How can a minibinder cover a patch of oily and aromatic side chains while satisfying the charges and backbone groups around it? That is the problem at this site on a DcrB-related protein from Myxococcia, where a helix lies beside a sheet. Every structure and binding outcome here is computed, not measured.

The target: MTLRIFNGIQIDVPDEWSDLSTIILAPKKDVKEGNKPSINLVVKRRPARGKDLEKTLTQYLAFMKESFGKLEDVEAKPMMVGSIKGKAVRFVTEAAGQRFRQITLLYQSGGDEISATVTQLLDDPTPPKQIEKLLKSIKPAAGGVFGIR

The starting binder: SKKYKLSIEAIPSDDDDAIEYTLDGIKFDANVNLDGKKLRATVFIIDAGEPFSFLVLKLYEINGDKDKPLGRVAVPLGDEPFEAAAEEIDKLLQ

Structure prediction before any mutation:
């Protein structure tokens, strides 16, 4: 059992259990007013399985194209997360009468695979630079440097 | 006001990895029945956080050796996604 803190919540977790948590964020204004957000950020953590990031994102794009039927403005590029080399993809698509953009950053750290996806309605006013800054701010927490023996 | 009777039943597979996973979703094949009308579908459940989560059905008419594509429907994973999906399937079949 090890006490762990998850976004201000403390849980005494069995040592053999893994953190598979998802973080879902949206602008406070939309949440406070009970409105459906026009933009969100979802961060997921999974055990890394020695997977090639490019192959994972290629499979993701193929899956999304099959699901939604058509992806527009598809772009892939490297993106650094601190000193870690990550990869990002973006596309525009449509579902249920809504046109939206998804931007996914994928990287690996400490035996984990981290994916961070911003989904944005096309008429959401958040500038592209602000989205990139948000994604680049997602850093692995420093290990227990002072507690390491 | 019309009430639909929709069922979506995953098709069993010999492959242990029959359900495909990706970063934001799962995919599987299913039998679909809407008020007695039998169809086949590839089902996608996309979870990119509300309001960007969807139930998507890529629908086929069952046709002996080769299923015939009918089209795609997508609905939000909101309060009643199966009622919404039934309505969209009904529209597609018109």
């Amino acid at each position: 059992m090890t006490l762990r803190i998850f976004n201000g919540i403390q849980i005494d977790v069995p040592d053999e259990w893994s953190d598979l948590s998802t973080i879902i964020l949206a602008p406070k204004k939309d949440v406070k007013e009970g409105n459906k957000p026009s933009i969100n950020l979802v961060v997921k953590r999974r055990p890394a399985r020695g997977k090639d990031l490019e192959k994972t994102l290629t499979q993701y794009l193929a899956f999304m194209k099959e699901s939604f039927g058509k992806l527009e403005d598809v772009e892939a590029k490297p993106m650094m997360v601190g000193s870690i080399k990550g990869k990002a993809v973006r596309f525009v698509t449509e579902a249920a009468g809504q046109r939206f953009r998804q931007i996914t950053l994928l990287y690996q750290s400490g035996g984990d695979e981290i994916s961070a996806t911003v989904t944005q309605l096309l008429d959401d006013p958040t500038p592209p630079k602000q989205i990139e800054k948000l994604l680049k701010s997602i850093k692995p927490a420093a290990g227990g440097v002072f507690g390491i023996r | 006001s019309k009430k639909y009777k929709l069922s979506i039943e995953a098709i069993p597979s010999d492959d242990d990895d029959a359900i495909e996973y990706t970063l934001d979703g799962i995919k599987f094949d299913a039998n679909v029945n809407l008020d007695g009308k039998k169809l086949r579908a590839t089902v996608f459940i996309i979870d990119a956080g509300e309001p960007f989560s969807f139930l998507v059905l890529k629908l086929y008419e069952i046709n002996g050796d080769k299923d015939k594509p009918l089209g795609r429907v997508a609905v939000p994973l909101g309060d009643e996604p199966f009622e919404a999906a039934a309505e969209e399937i009904d529209k597609l079949l018109q």

Each mutant is made from the current lead, initially the starting binder, and compared with it. All replacements are in the binder.

## Positions 23 and 52

Binder Leu23 rests on target Thr56 and Tyr60, while binder Phe52 covers target Ser38, Ile39, Asn40, Thr119 and Leu121. Would Leu23→Gln/Phe52→Ile mature affinity?

No, predicted affinity erodes. Gln23 trades its packing for a hydrogen bond to target Ser115, and Ile52 keeps only Thr119 and Leu121. Both probably leave oily surface uncovered.

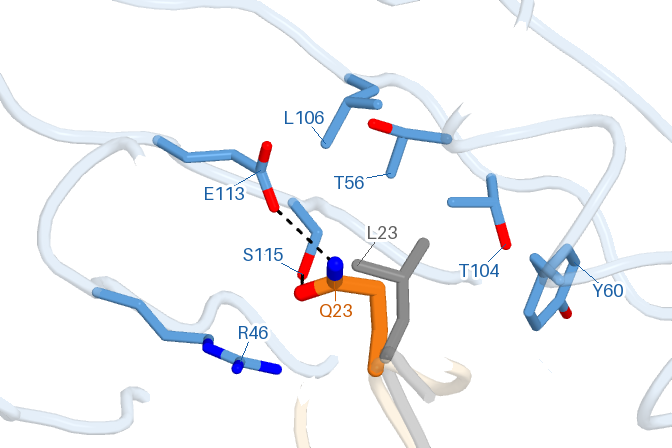
Leu23→Gln near target Thr56, Tyr60 and Ser115, with the old side chain gray, the new orange and the target blue. Each close-up shows one of several predicted models, with close polar atoms joined by dashes; the discussion ignores those that don't recur across predictions.

## Positions 44 and 56

Binder Phe44 lies against target Phe63, Glu66 and Ser67; binder Val56 grazes target Ser67 and Phe68. Does Phe44→Leu/Val56→Asn push affinity up or down?

Down, in the prediction. Leu44 keeps the same partners and Asn56 meets Ser67, so contacts explain little. A lost ring or added polarity beside the helix may be responsible.

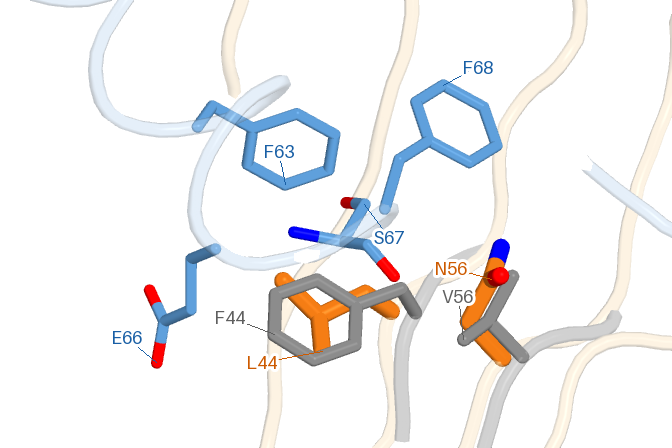
Phe44→Leu/Val56→Asn with target Phe63, Glu66, Ser67 and Phe68.

## Positions 48 and 50

Binder Ala48 and Glu50 offer only backbone hydrogen bonds to target Asn40. Is it true that Ala48→Leu/Glu50→Pro would impair recognition?

No, predicted recognition improves, and this mutant becomes the current lead. Both bonds survive, while Leu48 reaches target Phe100 and Gln102 and Pro50 meets target Ile24. Extra nonpolar contact likely helps, and proline may stiffen the loop.

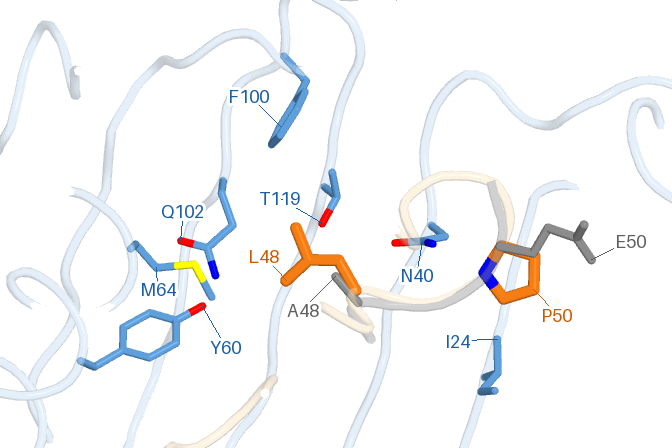
Ala48→Leu/Glu50→Pro with target Ile24, Asn40, Phe100 and Gln102.

## Positions 23 and 27

Binder Leu23 touches target Tyr60, and binder Lys27 lies on target Phe63 and pairs with target Glu66. Does the Leu23→Ser/Lys27→Glu mutant lose affinity?

Yes, the predicted loss is large. Ser23 keeps only a backbone bond to target Lys44, and Glu27 hardly reaches Phe63. Lost packing and an acid in place of Glu66's positive partner plausibly compound each other.

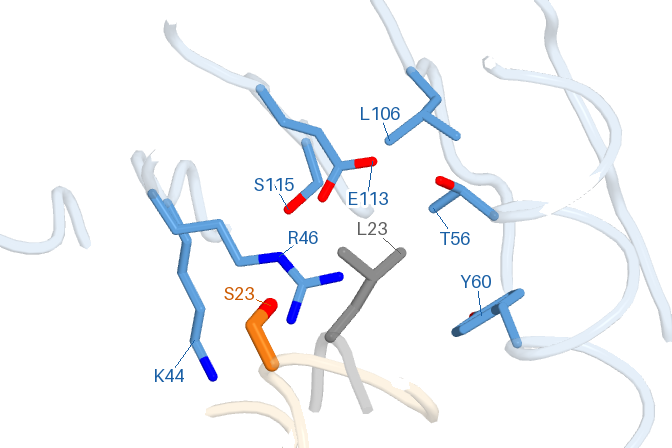
Leu23→Ser near target Lys44, Thr56 and Tyr60.

## Positions 46 and 74

Binder Ile46 nestles among target Phe63, Met64 and Phe68; binder Ala74 skims target Ala95 and Ala96. True or false: Ile46→Leu/Ala74→Arg strengthens binding?

False; modelled binding weakens. Leu46 adds target Ser67, and Arg74 meets Ala95 and bonds to Phe68's backbone, but binder Arg72 stops packing against Phe68. Either replacement may disturb the fit around that ring.

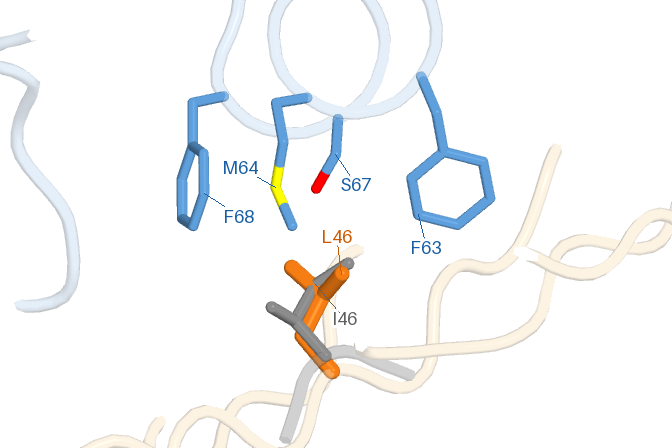
Ile46→Leu among target Phe63, Met64, Ser67 and Phe68.

## Positions 48 and 58

Binder Leu48 contacts target Phe100 and Gln102, and binder Lys58 forms a salt bridge with target Glu66. Would Leu48→Lys/Lys58→Gln count as affinity-maturing?

No, predicted affinity stays about flat, so the current lead stands. Lys48 hydrogen-bonds to target Tyr60 and Gln102 and touches Phe68. These contacts may offset the bridges lost at Gln58 and between binder Asp24 and target Lys44.

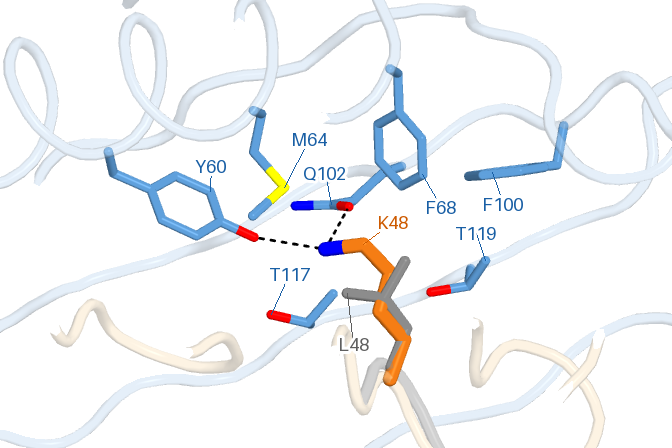
Leu48→Lys with target Tyr60, Phe68, Phe100 and Gln102.

## Positions 52 and 74

Binder Phe52 spans target Ser38, Asn40, Thr119 and Leu121, while binder Ala74 sits loosely by target Ala95 and Ala96. Which way does Phe52→Met/Ala74→Val move affinity?

Downward, as computed. Val74 settles against Ala95, and Met52 gains target Phe100 but leaves Ser38 and Asn40. A flexible chain may cover this patch less well than a flat ring.

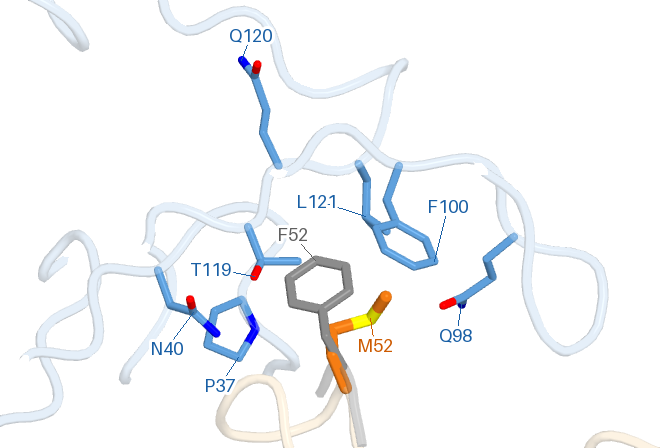
Phe52→Met with target Asn40, Phe100, Thr119 and Leu121.

## Positions 24 and 26

Binder Asp24 pairs with target Lys44 and hydrogen-bonds to target Tyr60; binder Ile26 brushes target Phe63. Asp24→Val/Ile26→Ser would impair recognition: true?

Not true; predicted recognition holds roughly steady, and the current lead stays. Val24 leans on Tyr60 and Phe63, perhaps making up for the lost polar bonds. Ser26 remains peripheral.

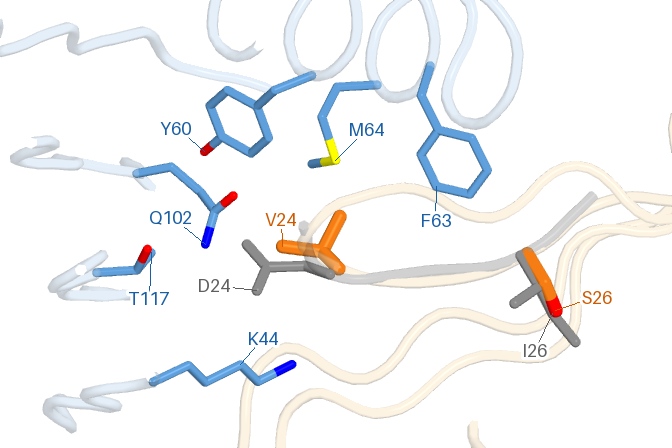
Asp24→Val/Ile26→Ser near target Lys44, Tyr60 and Phe63.

## Positions 24 and 56

Binder Asp24 holds target Lys44 and Tyr60, whereas binder Val56 scarcely reaches target Ser67 and Phe68. Does Asp24→Asn/Val56→Ile cost affinity?

No, predicted affinity rises, and both replacements enter the current lead. Asn24 hydrogen-bonds to target Lys44, Tyr60 and Thr117, and the larger Ile56 reaches Ser67 and Phe68. An amide that both donates and accepts bonds could help, as could a filled gap.

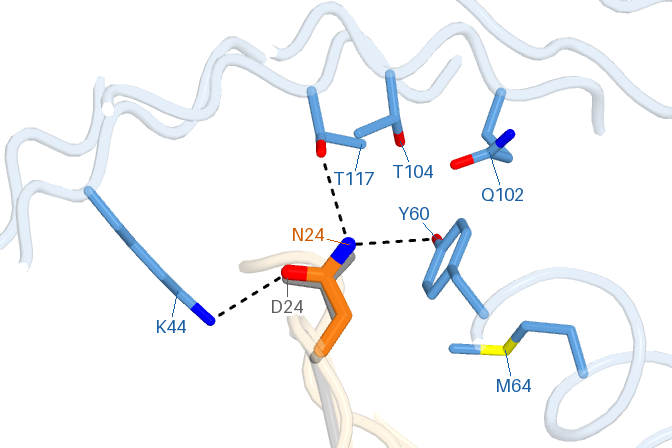
Asp24→Asn with target Lys44, Tyr60 and Thr117.

## Positions 47 and 74

Binder Asp47 only grazes target Lys44, as binder Ala74 does target Ala95 and Ala96. True or false: Asp47→Glu/Ala74→Ser tightens binding?

False; modelled binding is essentially unchanged, and neither replacement is kept. Glu47 stays marginal, while Ser74 touches Ala95 and bonds to Ala96's backbone. Such edge contacts probably add little.

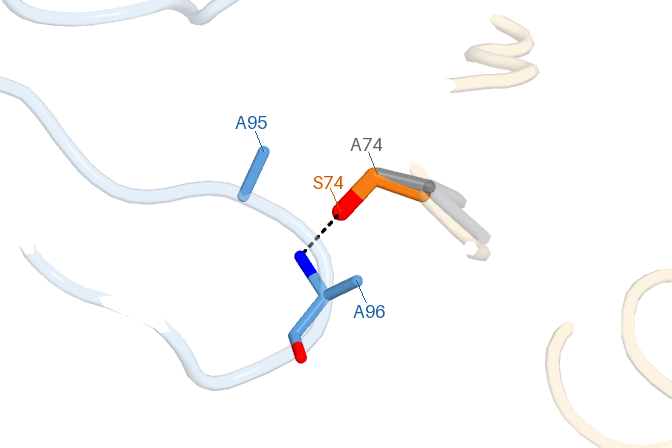
Ala74→Ser beside target Ala95 and Ala96.

## Positions 23 and 52

In the current lead, Leu23 contacts target Thr56, Tyr60 and Leu106, and its backbone bonds to target Lys44. Binder Phe52 stretches from target Ser38 and Asn40 to Phe100 and Leu121. Would Leu23→Val/Phe52→Leu mature affinity?

No, affinity is predicted to erode. Val23 retains only Tyr60, and Leu52 touches just target Gln98, Phe100 and Leu121. Staying hydrophobic seems insufficient when both side chains shrink.

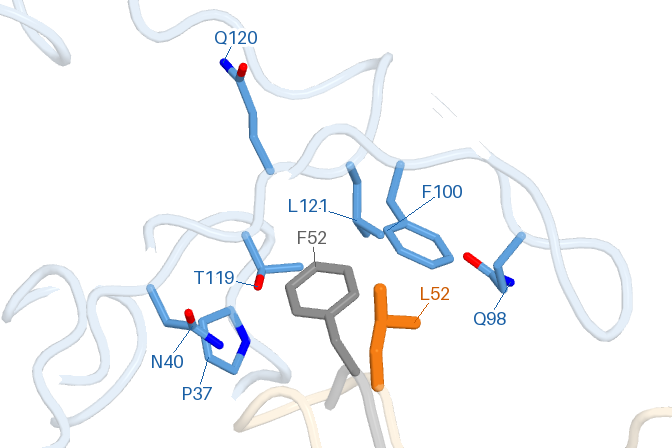
Phe52→Leu with target Asn40, Gln98, Phe100 and Leu121.

## Positions 22 and 49

Binder Thr22 touches target Tyr60 and Phe63, and binder Gly49 makes a backbone bond to target Asn40. Does Thr22→Leu/Gly49→Ser send affinity up or down?

The prediction is down. Leu22 loses Tyr60, and Ser49 meets target Ile24 but gives up the Asn40 bond. Added bulk at either position may upset the alignment.

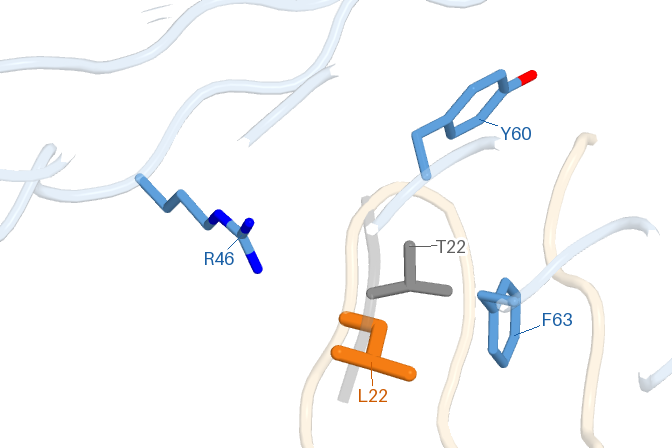
Thr22→Leu near target Arg46, Tyr60 and Phe63.

## Positions 22 and 48

Binder Thr22 sits against target Tyr60 and Phe63, and binder Leu48 against target Phe100 and Thr119. Is it true that Thr22→Phe/Leu48→Ile would impair recognition?

True, predicted recognition suffers. Phe22 keeps only Phe63, Ile48 shifts to target Gln102, and binder Asn24 loses its hydrogen bonds. Crowding at 22 or branching near the backbone at 48 could be the cause.

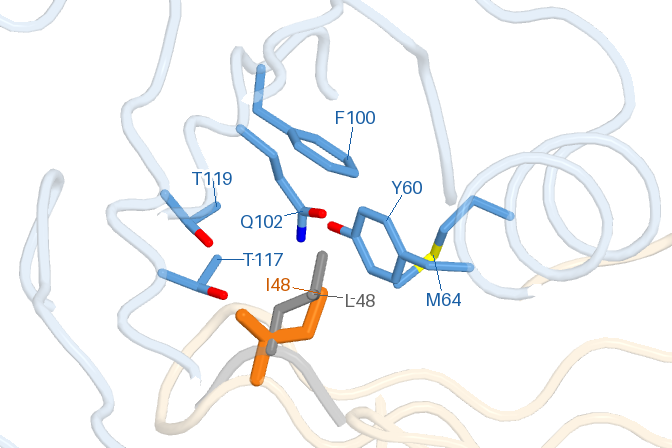
Leu48→Ile with target Phe100, Gln102 and Thr119.

## Positions 46 and 58

Binder Ile46 fits among target Phe63, Met64, Ser67 and Phe68, while binder Lys58 pairs with target Glu66. Does the Ile46→His/Lys58→Asn mutant lose affinity?

Yes, predicted affinity falls sharply. His46 keeps all but Ser67, and Asn58 bonds to Glu66's backbone. Since an earlier mutant tolerates losing this salt bridge, a polar ring in an oily cluster is the likelier cause.

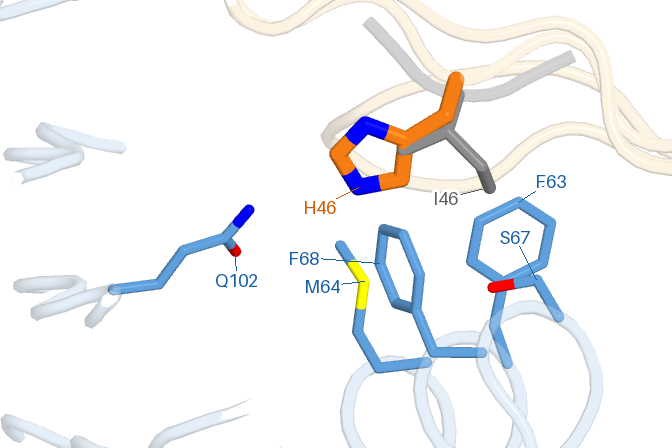
Ile46→His among target Phe63, Met64, Ser67 and Phe68.

## Positions 26 and 46

Binder Ile26 skims target Phe63, and binder Ile46 lies against target Phe63, Met64, Ser67 and Phe68. True or false: Ile26→Trp/Ile46→Leu strengthens binding?

False; computed binding gets weaker. Trp26 gains nothing, Leu46 misses Met64, and binder Asn24 loses its hydrogen bonds. Both mutants carrying Leu46 decline, suggesting that isoleucine's shape matters, though neither isolates it.

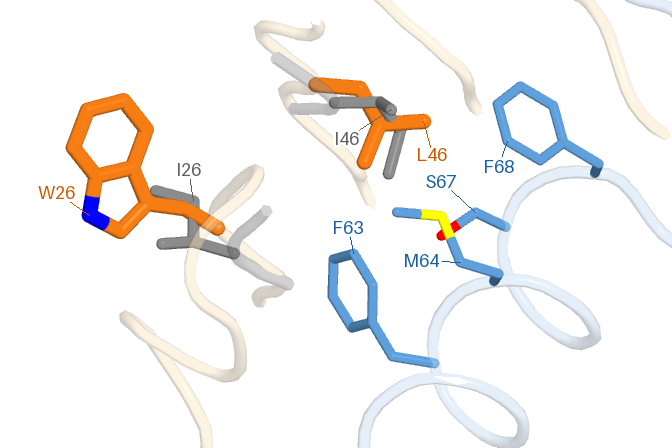
Ile26→Trp/Ile46→Leu with target Phe63, Met64, Ser67 and Phe68.

## Positions 48 and 74

Binder Leu48 rests on target Phe100 and Thr119, and binder Ala74 hovers near target Ala95 and Ala96. Would Leu48→Met/Ala74→Lys be an affinity-maturing change?

No, predicted affinity is about level, and the current lead remains. Met48 contacts target Phe68 and Phe100, and Lys74 forms a salt bridge with target Glu94. These gains may be cancelled as binder Asn24 releases target Lys44 and Thr117.

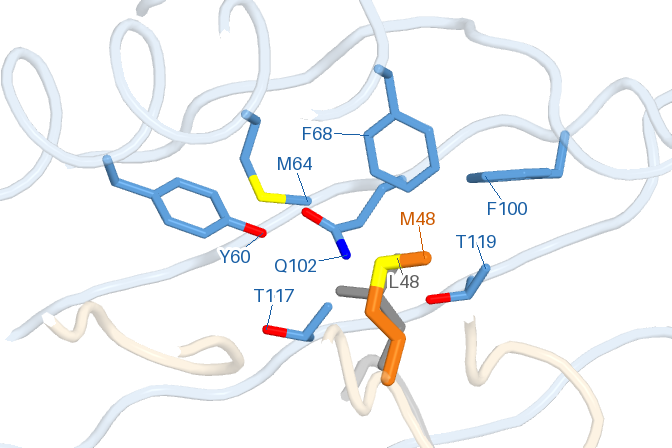
Leu48→Met with target Phe68, Phe100 and Thr119.

## What does this target want?

The best design carries Asp24→Asn/Ala48→Leu/Glu50→Pro/Val56→Ile, has a confidently modelled interface and is predicted to bind better than the start.

Its sequence: SKKYKLSIEAIPSDDDDAIEYTLNGIKFDANVNLDGKKLRATVFIIDLGPPFSFLILKLYEINGDKDKPLGRVAVPLGDEPFEAAAEEIDKLLQ

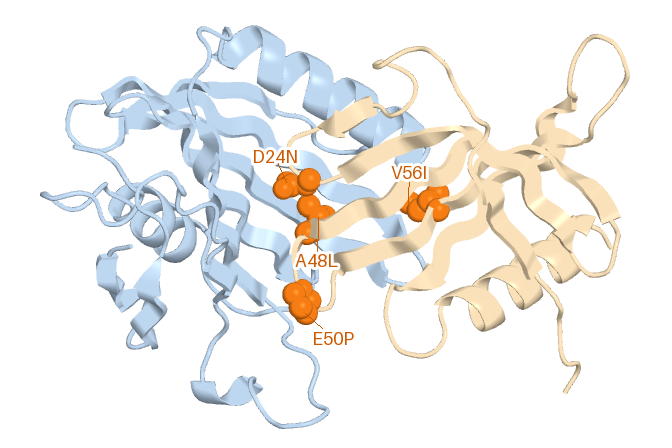
The final complex, with the target pale blue, the binder pale orange and side chains that differ from the start as orange spheres.

Because replacements come in pairs, individual preferences are inferences. Against the target's helix, the predictions favor hydrophobic binder residues of the right shape: Leu23 on Tyr60, Phe44 and Ile46 on Phe63, and Ile56 on Phe68. Against its sheet, they favor a ring at binder position 52 and a long side chain at 48, where leucine, methionine and lysine appear to serve.

Among polar contacts, they favor binder Asn24 bonding to target Lys44, Tyr60 and Thr117, binder Lys27 facing target Glu66, and backbone bonds from binder Leu48, Gly49 and Pro50 to target Asn40. They disfavor shrinking binder residues 23 or 52, enlarging 22 or 49, and placing an acid at 27 or histidine at 46. Extra contacts from binder position 74 bring no predicted gain in the pairs tried.